The binder, a nanobody, covers a surface of prefoldin subunit alpha made up of a β-strand, the loops and helices beside it, and a helical stretch near the C-terminus. All structures and effects on binding described here are computed rather than measured, and may be mistaken.

Target sequence: MKAVYHASLANGSKAEELLKKDDQVSRGSITLVLASSLGIKEAGYFIIVDADENVLAKADQLLQDVAKRYEQGQEVLNKLQEQEQKAMEGFGSILG

Starting nanobody sequence: EVQLLESGGGEVQPGGSLRLSCAASGFSISRAIMSWYRQAPGKQREWVSTILRRGPTAFAESVKGRFTISRDNAKNTLYLQMSSLRAEDTAVYYCAALKFYRFGRNLPRPENYDYWGQGTLVTVKP

The predicted pose of the binder on its target:
């Protein structure tokens, strides 16, 4: 399952560190993305955690002071997948 | 504890085929960006192929059309199918996993990966 969180610019690195240090949450995958890089009208970062449901509940607790679940999380996931696919299609050229 | 264990290496004649396996434990490969790298004696580690979490794949130009990458999520195993092998494909092949992705990172750069296997040797005879 995937959870999408939104954090301010100031809190993005803190959120990432809290998740990476936890033994359970770090067994899942964590993606940090600047909101503007997806063309979404938000400041700050999205954090995507892909893990089992009980582990996502732990992630909610870890992030409660630095991030919030993003209401339009599916839009973030869709745009991220589009951008990753386009990058992979151009892999034979310079990434950038 | 995360572990990646490569297997399937060996000796092969030019033009031959091999399938490498990378058995993963401690995480689900369906939730990670997975890559193959190789290192020939005296050379730097070279990116070979990447598979994204949702399935898109990419290949180094030197192996395009000859190698395929796949995974079996039920067995938590990553594969590299190699065909039309050449002497320059001789190397130790490494599996790598990226679970902590900052979007926009250069995926061919090996320093961006969190976990590495110990490698499996592929020798293509002259």
């Amino acid at each position: 399952m995937k959870a999408v969180y939104h954090a301010s610019l100031a809190n993005g690195s803190k959120a990432e560190e809290l998740l990476k240090k936890d033994d359970q949450v770090s067994r899942g995958s964590i993606t940090l993305v600047l909101a503007s890089s997806l063309g979404i009208k938000e400041a700050g970062y999205f954090i995507i955690v892909d893990a089992d449901e009980n582990v996502l509940a732990k992630a909610d607790q870890l992030l409660q002071d630095v991030a919030k679940r993003y209401e339009q999380g599916q839009e973030v996931l869709n745009k991220l997948q589009e951008q990753e696919q386009k990058a992979m299609e151009g892999f034979g050229s310079i990434l950038g | 504890e995360v572990q990646l264990l490569e297997s399937g290496g060996g000796e092969v004649q030019p033009g031959g085929s091999l399938r490498l396996s990378c058995a993963a434990s401690g995480f689900s490969i369906s939730r990670a960006i997975m890559s193959w790298y190789r290192q020939a004696p005296g050379k730097q580690r070279e990116w070979v192929s990447t598979i994204l979490r949702r399935g898109p794949t990419a290949f180094a130009e030197s192996v395009k059309g000859r190698f395929t990458i796949s995974r079996d999520n039920a067995k938590n195993t990553l594969y590299l199918q190699m065909s039309s092998l050449r002497a320059e494909d001789t190397a130790v092949y490494y599996c790598a996993a990226l679970k902590f992705y900052r979007f926009g990172r250069n995926l061919p750069r090996p320093e961006n990966y969190d976990y590495w296997g110990q490698g499996t040797l592929v020798t293509v005879k002259p």

Residues are numbered sequentially along each chain, without an antibody numbering scheme. Every substitution is in the binder, and each mutant is made from, and compared with, the best design so far, called the working design.

## Mutant 1: Y101S

When introduced into the starting binder, Y101S is predicted to impair binding. Y101, in CDR3, forms backbone hydrogen bonds with target I30 and L32 and rests against T31 between them. The serine mutant cannot be placed reliably on the target, but the tyrosine ring may help support this strand pairing.

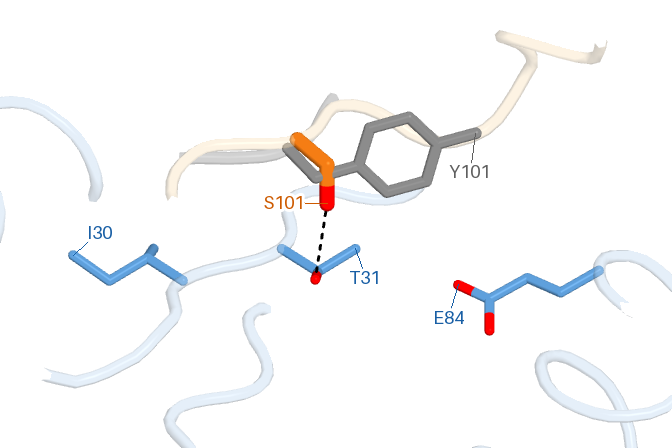
Y101S near target I30, T31 and E84, with the old side chain in gray, the new one in orange and target residues in blue. Only one of the repeated predictions is pictured each time, with dashes for its possible hydrogen bonds; the discussion ignores those that don't recur across predictions.

## Mutant 2: R31K

With R31K, the binder is expected to hold the target less firmly. R31, in CDR1, forms salt bridges with target D50 and D52, lies against D50 and A51, and hydrogen-bonds through its backbone to S29. The mutant's binding geometry is uncertain; since lysine keeps the positive charge, charge alone seems insufficient.

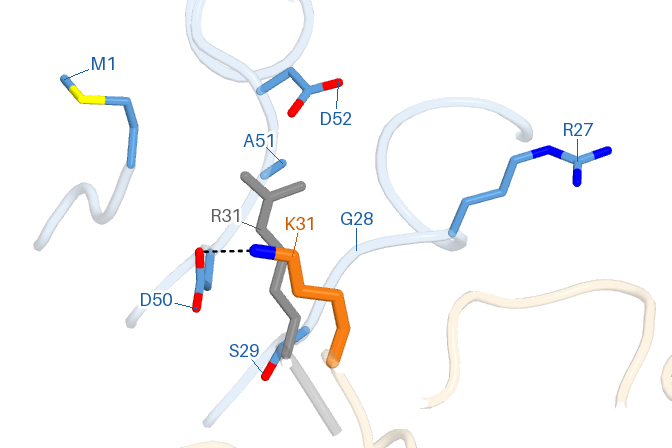
R31K with target S29, D50, A51 and D52.

## Mutant 3: R54E

In the R54E mutant, modelled binding is stronger than in the working design. R54, in CDR2, puts a positive charge close to target K2. Glutamate forms a salt bridge with that lysine and preserves the contact with target Q81, so the gain probably comes from turning repulsion into attraction. R54E is carried forward.

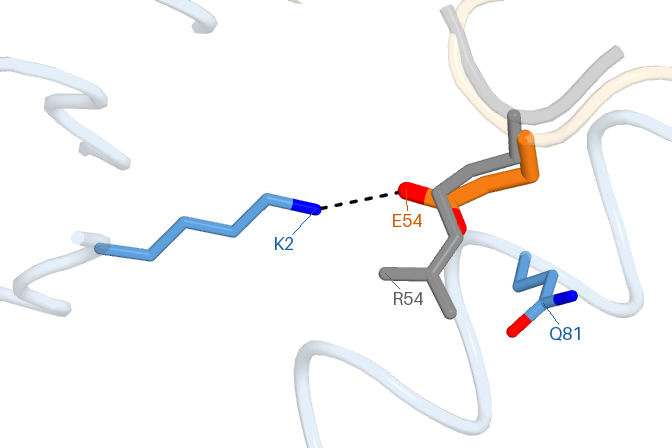
R54E beside target K2 and Q81.

## Mutant 4: R31T

In the presence of R31T, predicted binding appears greatly diminished. No dependable model of the complex emerges, but a short, neutral threonine cannot reproduce the arginine's salt bridges to target D50 and D52.

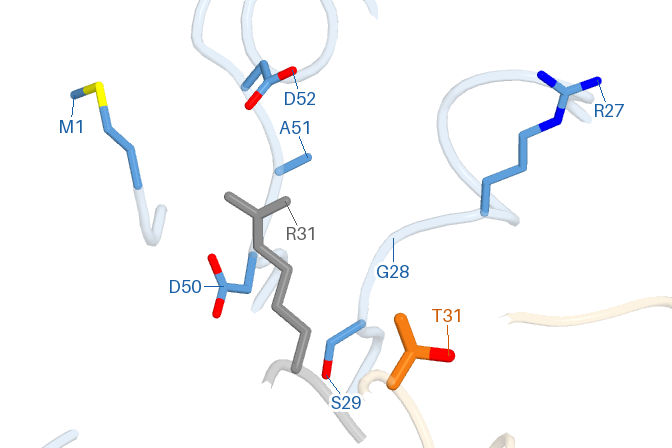
R31T near target S29, D50, A51 and D52.

## Mutant 5: R53K

Following R53K, the target is expected to be bound about as well as by the working design. R53, in CDR2, hydrogen-bonds to target T31 and forms a salt bridge with E84. Lysine loses the bridge but bonds to target S29 as well as T31, while binder Y101 no longer rests on T31. These changes may roughly cancel, and R53 is retained.

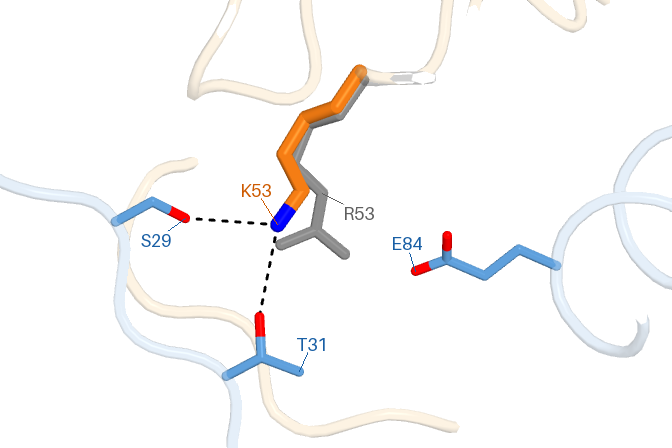
R53K with target S29, T31 and E84.

## Mutant 6: R31I

Introducing R31I is predicted to impair binding severely. The mutant has no reliable placement on the target. A likely cause is that nonpolar isoleucine offers neither a charge nor side-chain hydrogen bonds to target D50 and D52, the arginine's partners.

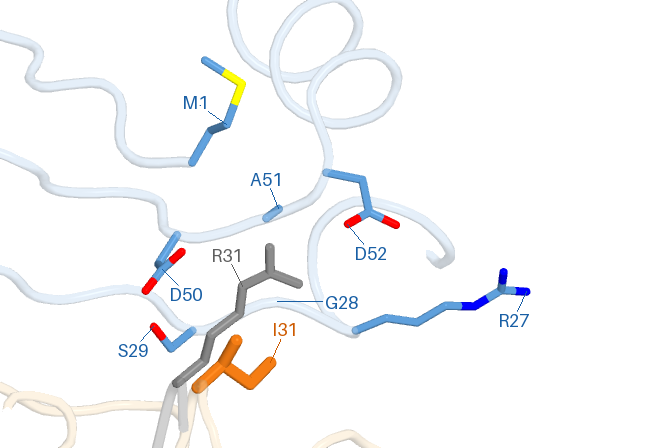
R31I beside target S29, D50, A51 and D52.

## Mutant 7: R102N

With R102N, the binder is predicted to grip the target less firmly. R102, in CDR3, forms a salt bridge with target E16 and lies against target L32. Asparagine is shorter and uncharged, so losing the bridge is a plausible cause, although the mutant's own contacts cannot be assigned with confidence.

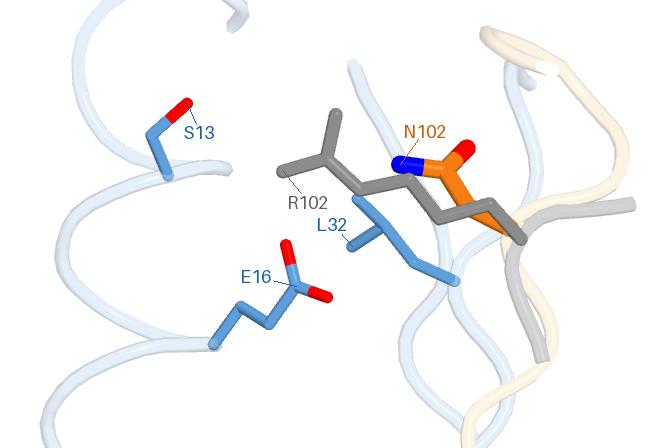
R102N with target S13, E16 and L32.

## Mutant 8: K99L

In the K99L mutant, computed binding is stronger than in the working design. K99, in CDR3, hydrogen-bonds to the backbone of target S26 and R27 and lies against R27. Leucine keeps only the backbone pairing with target I30. Elsewhere, binder F100 trades target S26 for E16, and binder P56 and Y101 lose contact with target Q85 and T31, respectively.

These contacts do not readily explain the gain; removing a positive charge next to target R27 may contribute. K99L joins R54E in the working design.

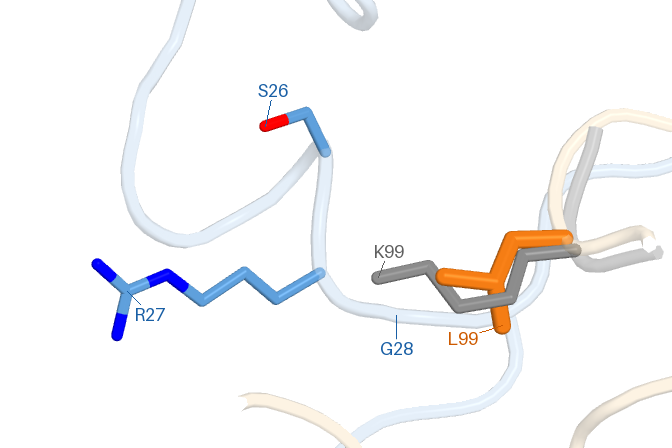
K99L near target S26, R27 and G28.

## Mutant 9: R31I

In the presence of R31I, now on the background containing L99, modelled binding appears sharply reduced. Isoleucine keeps the backbone hydrogen bond to target S29 and touches G28, S29 and D50, but the salt bridges to D50 and D52 disappear. Binder L52 also loses contact with target E84. Nonpolar packing seems a poor replacement for charge pairing here.

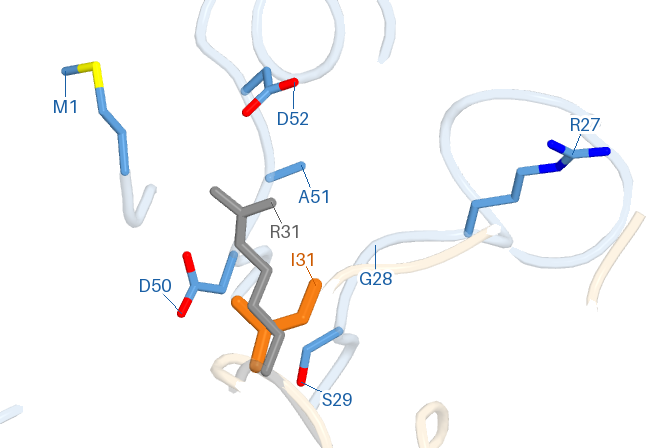
R31I with target G28, S29, D50 and D52.

## Mutant 10: P108L

Following P108L, the target is predicted to be bound better than by the working design. P108, in CDR3, touches only target F91 in that design, whereas leucine reaches both F91 and L95, probably covering this hydrophobic helical face more fully.

Other CDR3 contacts also shift: binder F100 returns from target E16 to S26, binder Y101 regains target T31, and binder F103 exchanges target E84 for S37. P108L is carried forward with R54E and K99L.

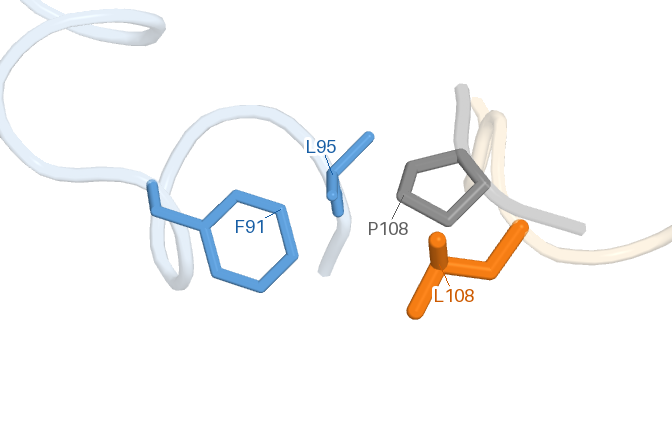
P108L beside target F91 and L95.

## Mutant 11: L107M

When introduced into this binder, L107M is computed to weaken binding. L107, in CDR3, rests on target L95, while methionine meets F91 instead. Binder F100 moves from target S26 to E16, binder F103 gains target E84, and binder Y101 loses target T31. Branched leucine may fit the helix better than flexible methionine, though the mixed changes leave the cause unclear.

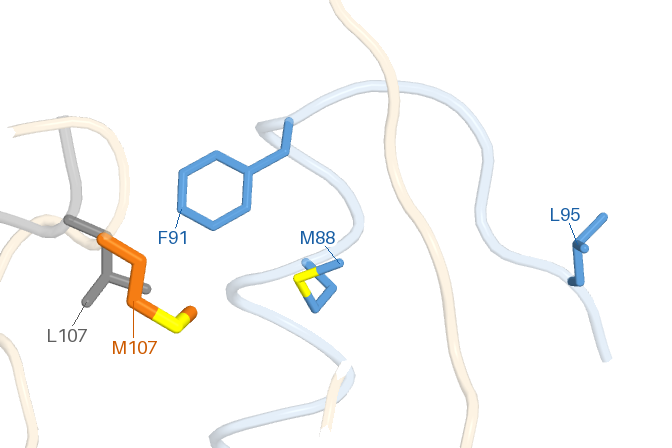
L107M with target M88, F91 and L95.

## Mutant 12: F100M

With F100M, the binder is expected to hold the target more loosely. F100, in CDR3, sits against target K20, S26 and I30. Methionine keeps K20 and I30 but touches E16 in place of S26, and binder Y101 loses its contact with target T31. A rigid aromatic ring may fill this site better.

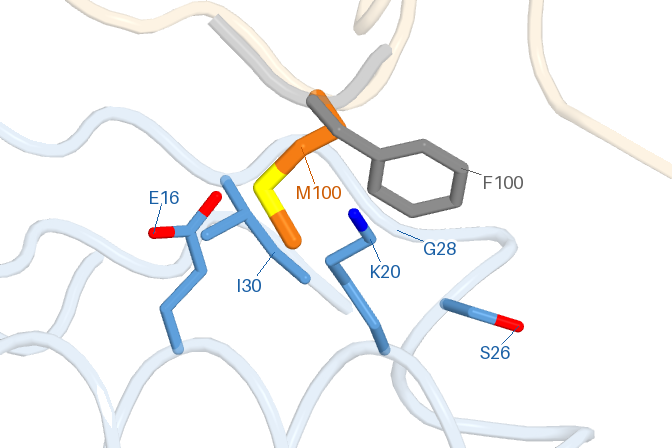
F100M among target E16, K20, S26 and I30.

## Mutant 13: F59W

In the F59W mutant, predicted binding is about as strong as in the working design. F59, in CDR2, only grazes target F91. Tryptophan contacts target I94 and makes a backbone hydrogen bond to S93, while binder P56 loses contact with target M88. The gains and the loss may offset each other, and F59 stays.

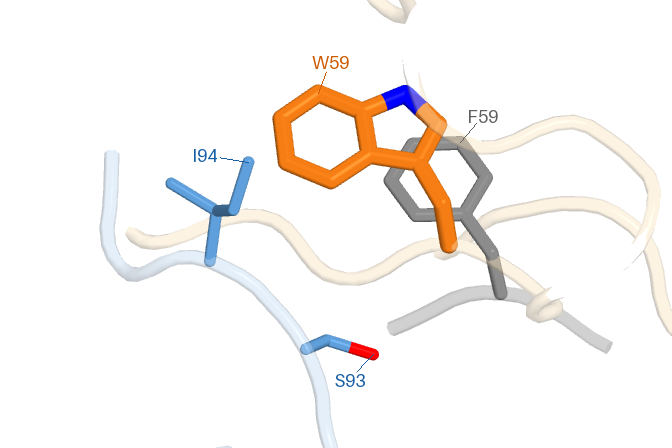
F59W near target S93 and I94.

## Mutant 14: R102S

In the presence of R102S, computed binding appears much weaker. Serine gives up the salt bridge to target E16 and scarcely reaches target L32. Together with R102N, this suggests that the position needs both length and positive charge.

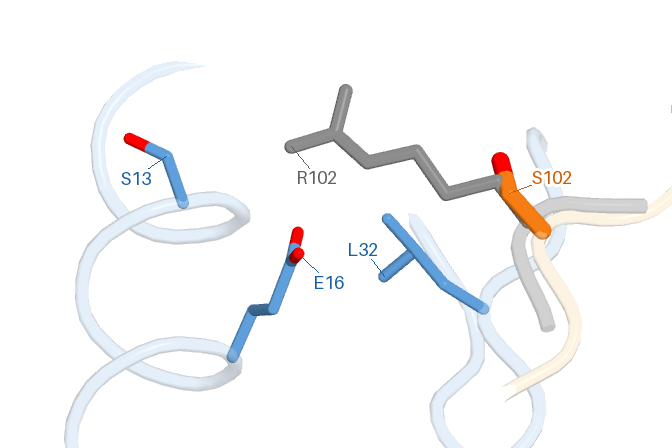
R102S beside target S13, E16 and L32.

## Mutant 15: F103L

Following F103L, the target is expected to be bound less well than by the working design. F103, in CDR3, nestles among target V33, S37, L38, L80 and Q83. Leucine preserves the backbone pairing with target L32 and the contacts with V33 and L80 but loses the rest, and is probably too small for the site.

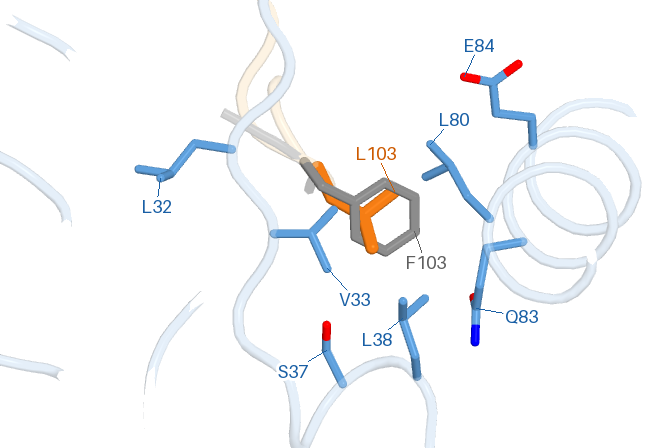
F103L among target L32, V33, S37, L38, L80 and Q83.

## Mutant 16: Y101T

Introducing Y101T is predicted to impair binding greatly. Like tyrosine, threonine pairs with the backbone of target I30 and L32 and touches T31, though binder R53 loses its hydrogen bond to T31. So small a change hardly explains the size of the effect. As with Y101S, the ring may have a supporting role that a small hydroxyl side chain cannot fill.

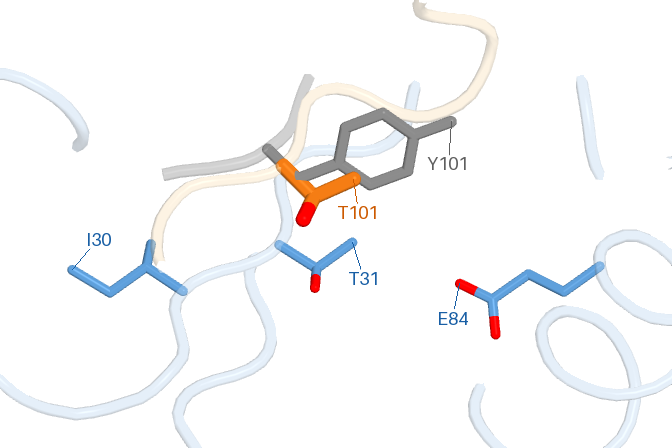
Y101T with target I30, T31 and E84.

## Mutant 17: R31K

With R31K in the current working design, the binder is predicted to hold the target far less firmly. Lysine keeps the backbone hydrogen bond to target S29 and the salt bridge to D50, but loses A51 and D52. Binder Y101 and F103 also lose target T31 and S37, respectively. Arginine's broad guanidinium group appears able to span the two aspartates where lysine's amine does not.

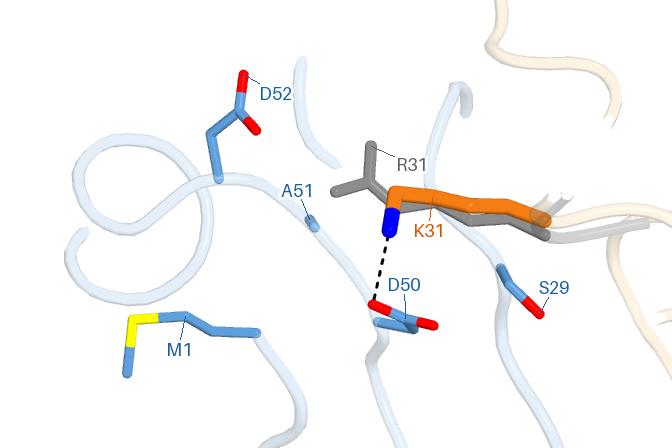
R31K near target S29, D50, A51 and D52.

## Mutant 18: L99D

In the L99D mutant, modelled binding is far weaker than in the working design. L99 pairs through its backbone with target I30, whereas the aspartate mutant yields no trustworthy binding geometry. A carboxylate may be costly to shield from water here and poorly suited to the nearby backbone carbonyls of the target.

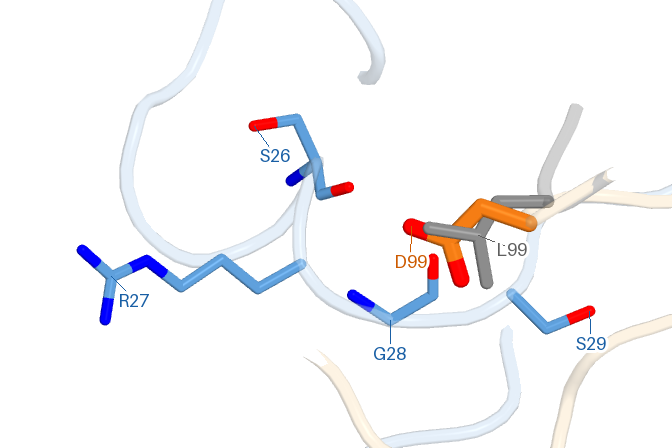
L99D laid onto the earlier design's pose, with target S26, R27, G28 and S29.

## Mutant 19: R31H

In the presence of R31H, predicted binding appears greatly reduced. Histidine retains the backbone hydrogen bond to target S29 and the packing against D50 and A51, and it hydrogen-bonds to D50. Being shorter and mostly neutral, however, it forms no salt bridge with D50 or D52, which probably accounts for the loss.

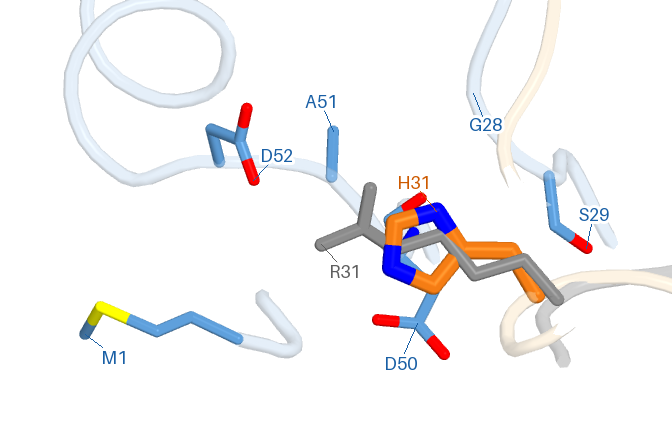
R31H with target S29, D50, A51 and D52.

## The final design and the target's preferences

The best design overall carries R54E, K99L and P108L. It is predicted to bind far better than the starting nanobody, with moderate confidence in the modelled interface.

Final sequence: EVQLLESGGGEVQPGGSLRLSCAASGFSISRAIMSWYRQAPGKQREWVSTILREGPTAFAESVKGRFTISRDNAKNTLYLQMSSLRAEDTAVYYCAALLFYRFGRNLLRPENYDYWGQGTLVTVKP

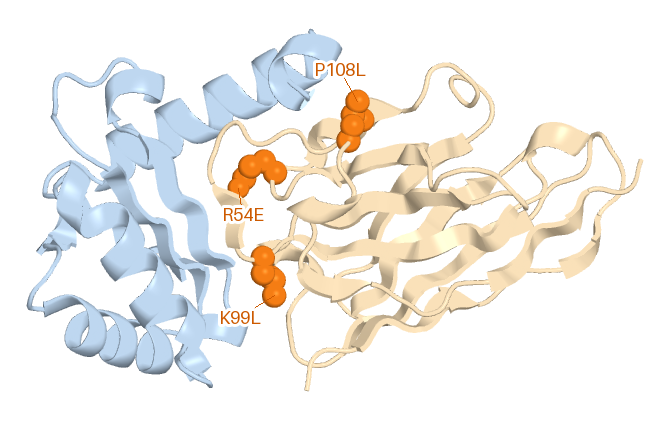
The whole final complex, with the target in pale blue, the binder in pale orange and the side chains that differ from the start as orange spheres.

The predictions favor a binder whose CDR3 backbone, at positions 99, 101 and 103, pairs with the target strand at I30 and L32. Along this binder segment they prefer leucine at 99 to either lysine or aspartate, aromatic rings at 100, 101 and 103, and arginine at 102 to reach target E16.

Around the strand, they favor complementary charges: arginine at binder position 31 for target D50 and D52, and glutamate at binder position 54 for target K2. On the target's hydrophobic helical face, formed by M88, F91 and L95, they prefer leucines at binder positions 107 and 108, alongside the untested contacts from binder W47, L52, P56 and A58. Lysine at binder position 53 and tryptophan at 59 are tolerated without clear benefit.

The predictions argue against replacing binder R31, even with lysine, and against shortening R102, exchanging the rings at 100, 101 or 103 for smaller or more flexible side chains, placing a charge at 99, or facing target K2 with another positive residue.